# Variants of a minibinder against a TetR family transcriptional regulator

The target was a TetR family transcriptional regulator from Pseudomonadota.

Target sequence: MPDALPSVATPLKPQRRKRAETMAETRASLVAAARRAFAERGYAATSMDDFTGEAGFTRGALYHHFGSKQGLLAAVIEQIEAEVGERLRAVSDAAPSPWEGLRRRCRTYLELALVPEIRRIILQDARAVFGDVPQVAQSVAIAALEDAIQGLVAAGTVAPVHAGVTARMLYGAVTEASFWIAEPDGDPAVRLAQSLDGLDRLLGGLLAR

Starting binder sequence: SEEEEAEVKATMADDSPEAREKTKAFLRIRRAFNMFASPGNEKQIEKMRRYMSENIGEPFFHYFLKLVRR

The predicted pose of the binder on its target:
């Protein structure tokens, strides 16, 4: 009898799982580290050599997962936007009415401009690197807002306004305010307070009563 | 699908001008959707599918949908 039965072949499952888990953990760790670095130093000022050295990763790992510094930024932005989306949905879902859902979603969107990662990465650096929101993407937000306003008009909560025009104006107001609050030269807390007051006044003007 | 998800991630890692434009569009659409839209609203999801298919491709829509409905 062969005493040396071939050892169980290298367990394909455990080795593949370990490599796949290690690759996923490496990618997630790189994104987390980049997120901190971009928030603290800014995108332009973050050196990939310094960043990878500080985080304990190689340039090869970075290049493999993201292709470039800009690809890494895209992954960071997507992660933050997923968190923002969850936060905004939670706020509107917890609201006692569709009107409060809309109002609180707009207010929370502006308040997020003070969160350091969002202010620096999303509102400043992402805009500088990737440019402004194209009209196609704006159409998504405006269409959703138009539907919400139509529902509020049908319910009698909002006066019988032109929903499409109102949606475009509100989208513009919230978008402009978020970027203005995040500007490097301003006092963001003061600008937020002023923007929230202005937003409430504009929204109040839509109410049937 | 897993194949479509891999295609999207490869595009997002690709530095070519064409891949960069798709990545830009995807991120901007994601942000715009977050502002006022809901993944539970089928009308909004269908409008999203149309916009994304026309501008960056169906694989991006499927990846988007997986992310917002998890």
């Amino acid at each position: 009898m062969p005493d040396a039965l071939p050892s169980v072949a290298t367990p394909l499952k455990p080795q593949r799982r370990k490599r796949a888990e290690t690759m996923a953990e490496t990618r997630a760790s790189l994104v987390a580290a980049a997120r901190r670095a971009f928030a603290e130093r800014g995108y332009a000022a973050t050196s990939m050599d310094d960043f990878t050295g500080e985080a304990g990763f190689t340039r090869g790992a970075l290049y493999h997962h993201f292709g470039s510094k800009q690809g890494l930024l895209a992954a960071v932005i997507e992660q933050i936007e997923a968190e923002v989306g969850e936060r905004l949905r939670a706020v509107s879902d917890a609201a006692p009415s569709p009107w409060e859902g809309l109002r609180r979603r707009c207010r929370t969107y502006l308040e997020l401009a003070l969160v350091p990662e969002i202010r620096r990465i999303i509102l400043q650096d992402a805009r500088a690197v990737f440019g402004d929101v194209p009209q196609v993407a704006q159409s998504v937000a405006i269409a959703a807002l138009e539907d919400a306003i139509q529902g509020l008009v049908a319910a009698g909560t909002v006066a019988p306004v032109h929903a499409g025009v109102t949606a475009r104006m509100l989208y513009g107001a919230v978008t402009e305010a978020s970027f203005w609050i995040a500007e490097p030269d301003g006092d963001p807390a003061v600008r937020l307070a002023q923007s929230l007051d202005g937003l409430d006044r504009l929204l109040g003007g839509l109410l049937a009563r | 699908s897993e194949e479509e998800e891999a295609e999207v991630k490869a595009t997002m890692a690709d530095d070519s001008p064409e891949a960069r434009e798709k990545t830009k569009a995807f991120l901007r659409i994601r942000r715009a959707f977050n502002m006022f839209a809901s993944p539970g609203n089928e009308k909004q999801i269908e409008k999203m599918r149309r916009y994304m298919s026309e501008n960056i491709g169906e694989p991006f829509f499927h990846y988007f949908l997986k992310l917002v409905r998890r």

All structures and binding outcomes described here were computed predictions, not measurements.

## Binder helices 1 and 2

The first candidate carried F36Q in binder helix 2, where F36 had nestled among target residues L102, C106, A141, L145 and Y171. Compared with the starting design, it showed a large loss of predicted affinity and was dropped. The mutant could not be placed reliably on the target, probably because this largely hydrophobic pocket suited an aromatic ring much better than a polar amide.

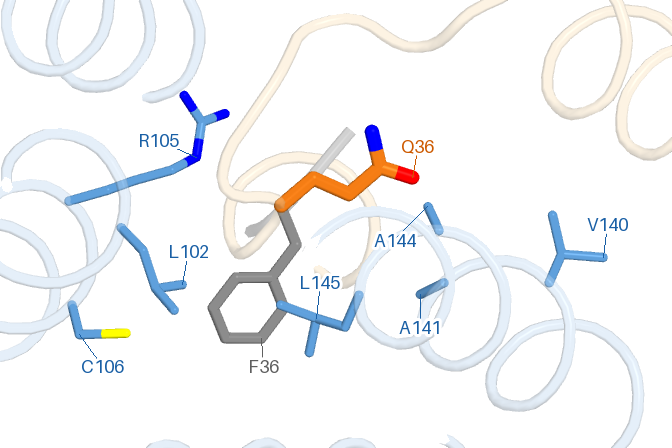
F36Q near target L102, C106, A141 and L145, with the old side chain in gray, the new one in orange and target residues in blue. These views use one predicted model apiece and draw its polar contacts as dashes; the discussion ignores those that don't recur across predictions.

F26L replaced a helix 2 ring that only grazed target E78. When introduced into the starting design, it had essentially no effect on predicted binding and was not kept. L26 found no consistent partner, and contacts elsewhere were both gained and lost, suggesting that the ring contributed little directly.

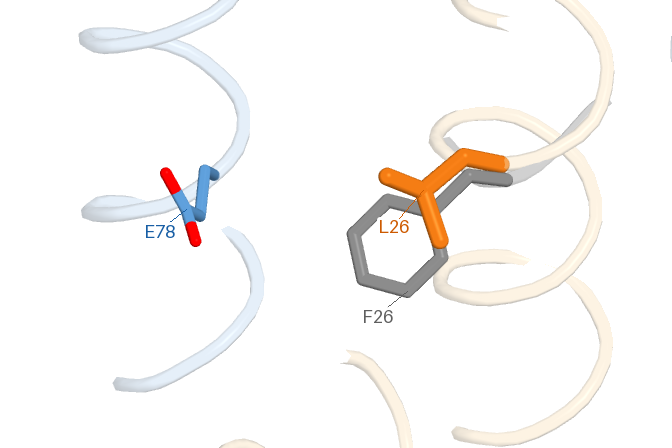
F26L beside target E78.

A13M lengthened a helix 1 side chain that rested against target F66. For modelled binding, the mutation was neutral, and the starting design remained the running best. M13 reached target H65 as well as F66, while binder R31 gained contact with target F179 and lost its salt bridge to E81. The extra contact at position 13 apparently offered little.

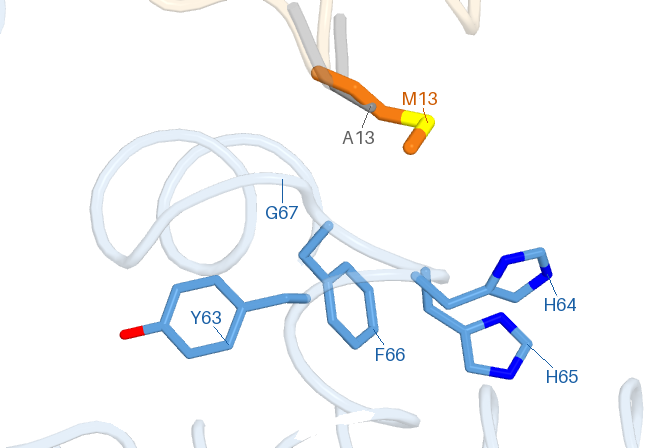
A13M near target H65, F66 and G67.

## Binder helix 3 and the preceding loop

Y51V shortened a helix 3 residue that lay across target V136, S139 and V140. This variant was predicted to bind far better and became the running best. V51 touched only V140, but binder M12, K43 and K47 gained contacts with target A74, D147 and S139, respectively. The smaller side chain may have let the binder settle more favorably against the target.

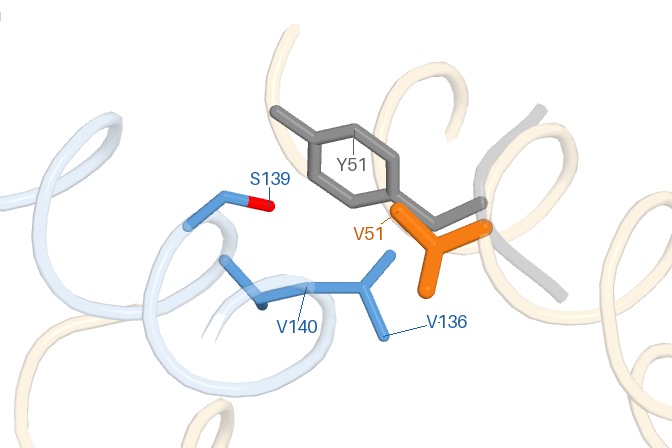
Y51V facing target V136, S139 and V140.

On the Y51V background, K47N replaced a helix 3 lysine that leaned against target S139 and V140. Compared with the running best, the candidate showed no appreciable change in predicted affinity and was set aside. N47 only brushed target V140 and A143, so the lysine's contacts seemed dispensable.

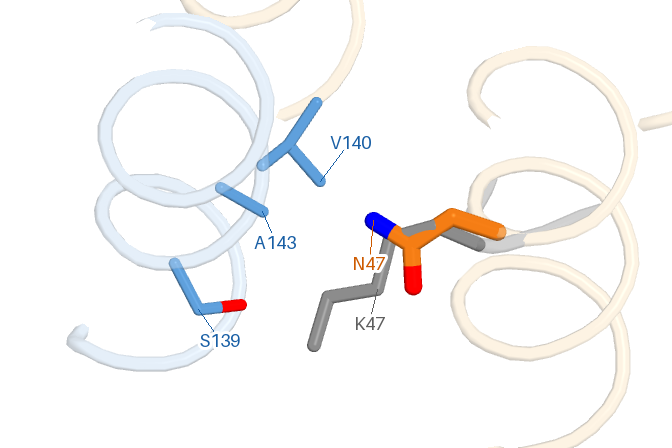
K47N near target S139, V140 and A143.

P39W altered the loop between helices 2 and 3, where the proline contacted target R89. In this binder, the mutation severely impaired predicted binding and was rejected. W39 made no persistent contact with the target. Proline restricts the backbone, so its replacement may have cost the loop its shape as well as its R89 contact.

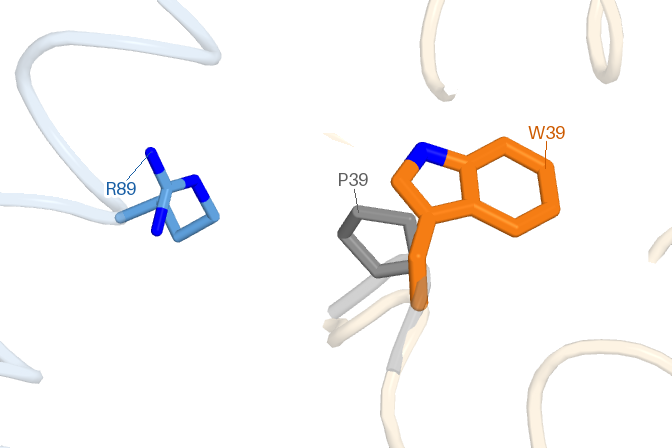
P39W beside target R89.

## Contacts along target A74 to D93

R31V removed a helix 2 arginine that lay against target E81 and Y109, forming a salt bridge with the former and a hydrogen bond with the latter. As far as predicted binding went, it was neutral, and R31 was retained. V31 still touched E81 but could form neither bond, and binder Y63 lost its hydrogen bond to target E78. These polar interactions may have done little more than repay the cost of displacing water.

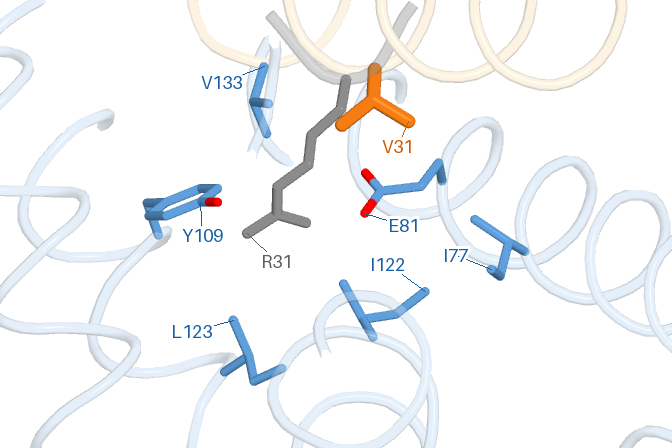
R31V among target I77, E81, Y109 and I122.

M12F placed a ring in helix 1, where the methionine touched target A74. The variant was expected to bind about as well as the running best and was not adopted. F12 only skimmed target F66 and G71, and binder Y63 lost both its packing and its hydrogen bond with target E78. None of the lost contacts appeared essential.

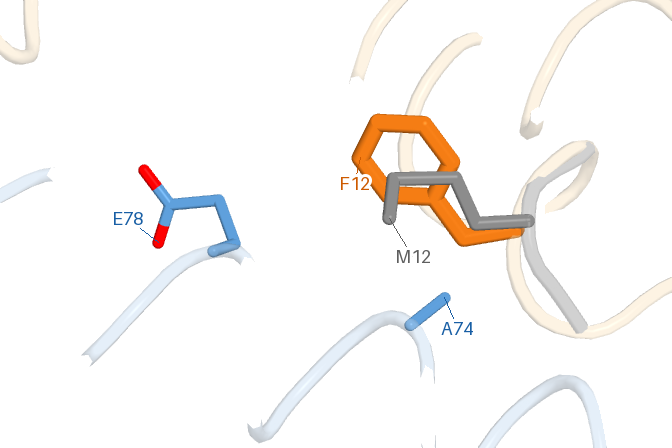
M12F shown with target A74 and E78.

S38D added a negative charge to the loop after helix 2, where the serine made marginal contact with target R89. Relative to the running best, computed affinity was about unchanged, so S38 stayed. D38 lay against R89 but also approached target D93, whose like charge may have cancelled any benefit.

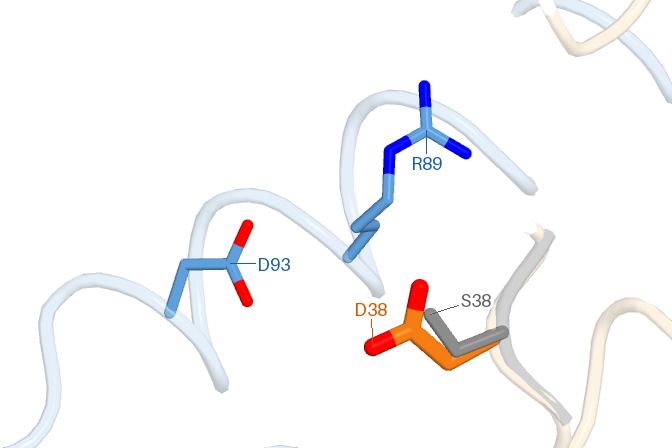
S38D near target R89 and D93.

## The central loop and binder helix 1

A37Q enlarged a residue in the same loop whose backbone hydrogen-bonded to target R105. Introducing it greatly weakened predicted binding, and it was discarded. Q37 kept that bond, added one to the backbone of target V140 and touched A144. However, binder F33, Q44 and K47 lost their contacts with target V140, A144 and S139, respectively, suggesting that the longer side chain crowded helix 3 away from its preferred position.

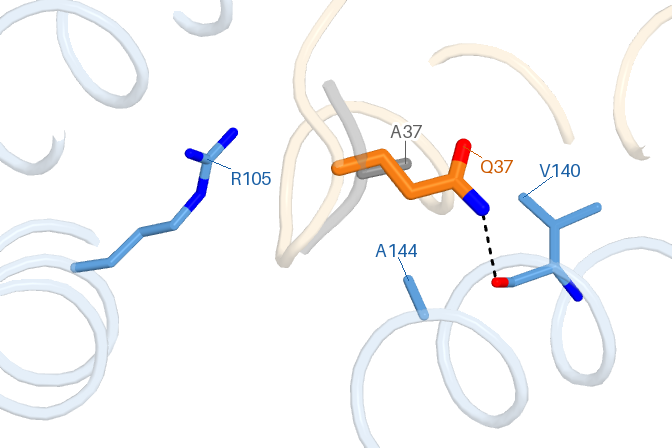
A37Q near target R105, V140 and A144.

M12L exchanged the helix 1 methionine next to target A74 for a branched side chain. In terms of modelled binding, it was neutral and was not carried forward. L12 made only glancing contact with target F66 and G71, while binder L67 gained contact with target E78. Together with M12F, this suggested that position 12 tolerated different hydrophobic shapes.

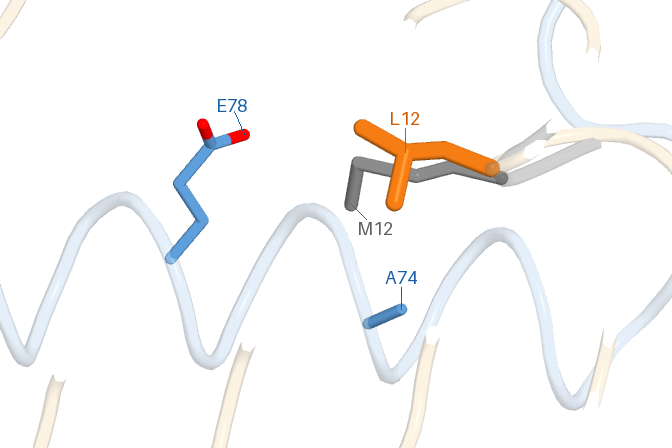
M12L shown with target A74 and E78.

## The target loop from G131 to P134

R28Y replaced a helix 2 arginine that hydrogen-bonded to the backbone of target G131 and rested on V133 and P134. The variant was predicted to bind better and became the running best, now carrying Y51V and R28Y. Y28 preserved those interactions and also lay against G131 and D132. Binder T23 and K24 gained interactions with target F130, although binder R31 and N34 lost hydrogen bonds to target Y109 and E81. The flat ring probably covered this loop more fully while still supplying a hydrogen bond donor.

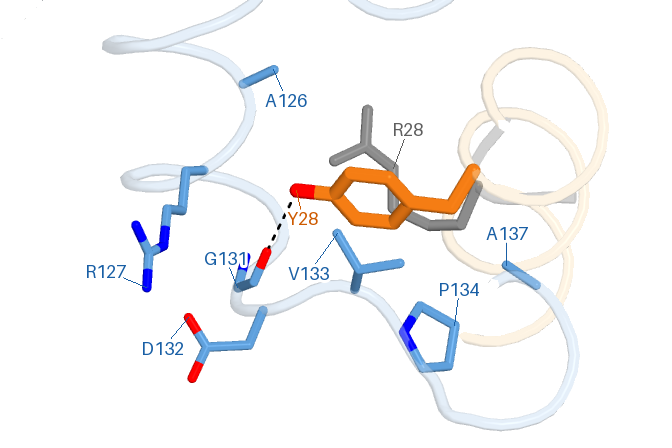
R28Y alongside target G131, D132, V133 and P134.

## Binder helices 4, 1 and 2

Y63K changed a residue in binder helix 4 that touched and hydrogen-bonded to target E78. Against the running best, this candidate showed a large drop in predicted affinity and was rejected. K63 held no stable target contact, despite a charge complementary to E78. Losing the E78 contact alone did not explain the result, since M12F had shed it without penalty. The tyrosine may instead have supported the binder's fold or orientation.

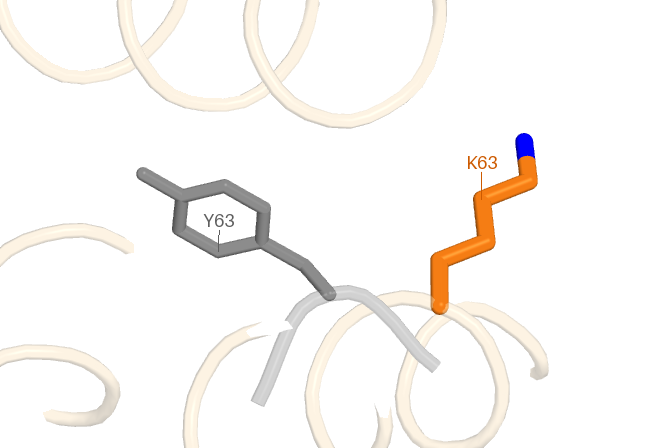
Y63K with the previous binder superimposed on the new pose, where no target residue was near enough to draw.

A13H put a polar ring in place of the helix 1 alanine that contacted target F66. Added to the running best, it left predicted binding essentially unaffected and was not kept. H13 touched target H65 and F66 and hydrogen-bonded to the H65 backbone. As with methionine, more contact at this site seemed to bring no net benefit.

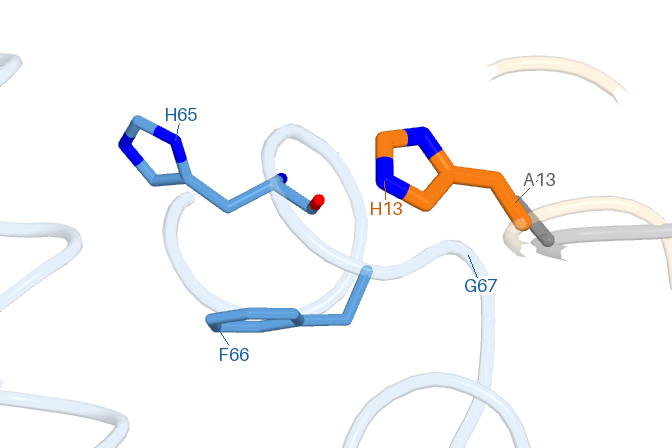
A13H near target H65, F66 and G67.

A32E introduced a charge into helix 2, where the alanine sat against target A137, V140 and A141. With respect to computed binding, it was neutral, and A32 was retained. E32 contacted target V133, A137, Q138, A141 and Y171, and hydrogen-bonded to Y171. These interactions may have just offset the cost of placing a carboxylate in mostly nonpolar surroundings.

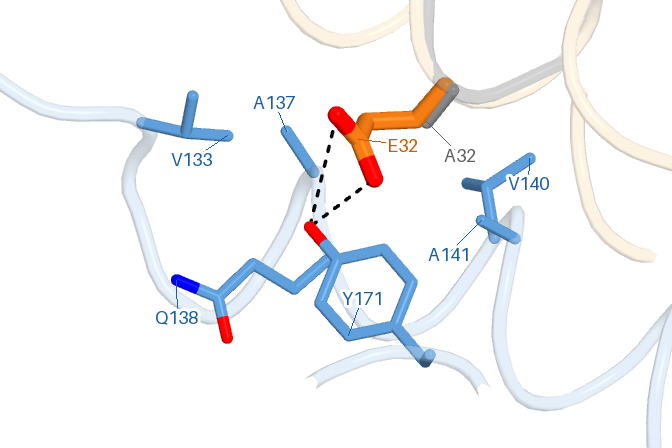
A32E among target V133, A137, Q138, A141 and Y171.

R30Y replaced a helix 2 arginine that formed a salt bridge with target E78. The variant bound better than the running best in the predictions and was adopted. Y30 lay against target E81 and A82. Binder N34 gained a hydrogen bond to target R89 and binder L67 met target E78, while binder N55 lost contact with target V136. A ring resting on the target helix was plausibly worth more than the flexible salt bridge.

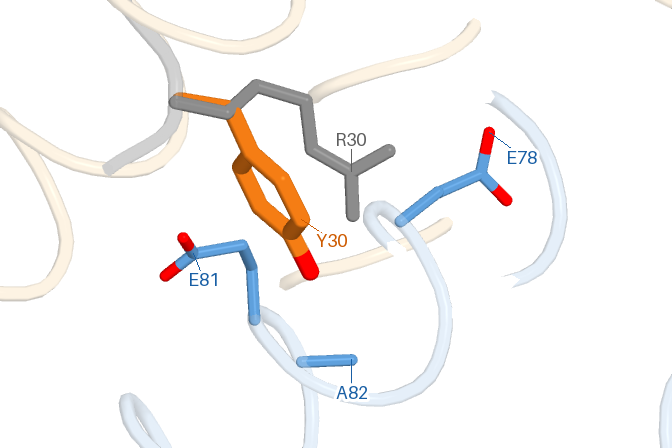
R30Y near target E78, E81 and A82.

## The interface as a whole

The best design combined Y51V, R28Y and R30Y. It was predicted to bind far better than the starting design, and its interface was modelled with confidence.

Final binder sequence: SEEEEAEVKATMADDSPEAREKTKAFLYIYRAFNMFASPGNEKQIEKMRRVMSENIGEPFFHYFLKLVRR

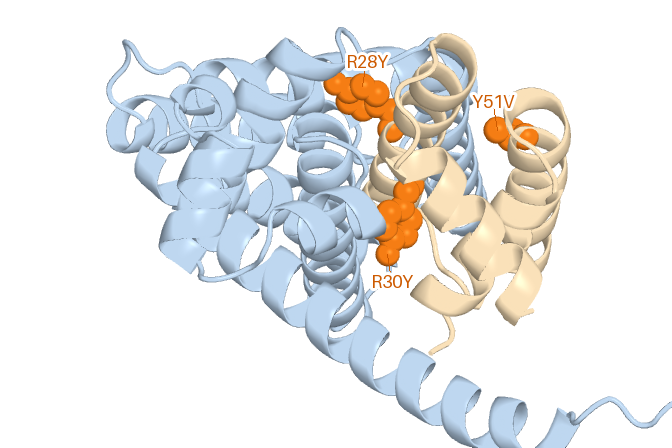
The final complex, with the target in pale blue, the binder in pale orange and side chains that differ from the start as orange spheres.

The predictions favored an interface carried by binder helix 2 and the following loop. Hydrophobic F36 occupied the pocket around target C106, A141 and L145. Nonpolar L27 and M35, and the backbone hydrogen bonds from binder N34, M35 and A37 to target R105, featured in both the starting and final interfaces, though their contributions were not isolated. Tyrosine was preferred to arginine at binder position 28, against the target's G131 to P134 loop, and at position 30, against target E81 and A82. In helix 3, a compact valine at position 51 was favored over tyrosine opposite target V140.

The predictions also favored keeping a small alanine at binder position 37, proline at 39 and tyrosine at 63. The substitutions to avoid were glutamine at 36 or 37, tryptophan at 39 and lysine at 63. Binder positions 12, 13, 26, 31, 32, 38 and 47 tolerated the mutations tried without gaining from them. Overall, predicted binding to this target seemed to depend more on well-fitted side chains than on additional hydrogen bonds or charge pairs.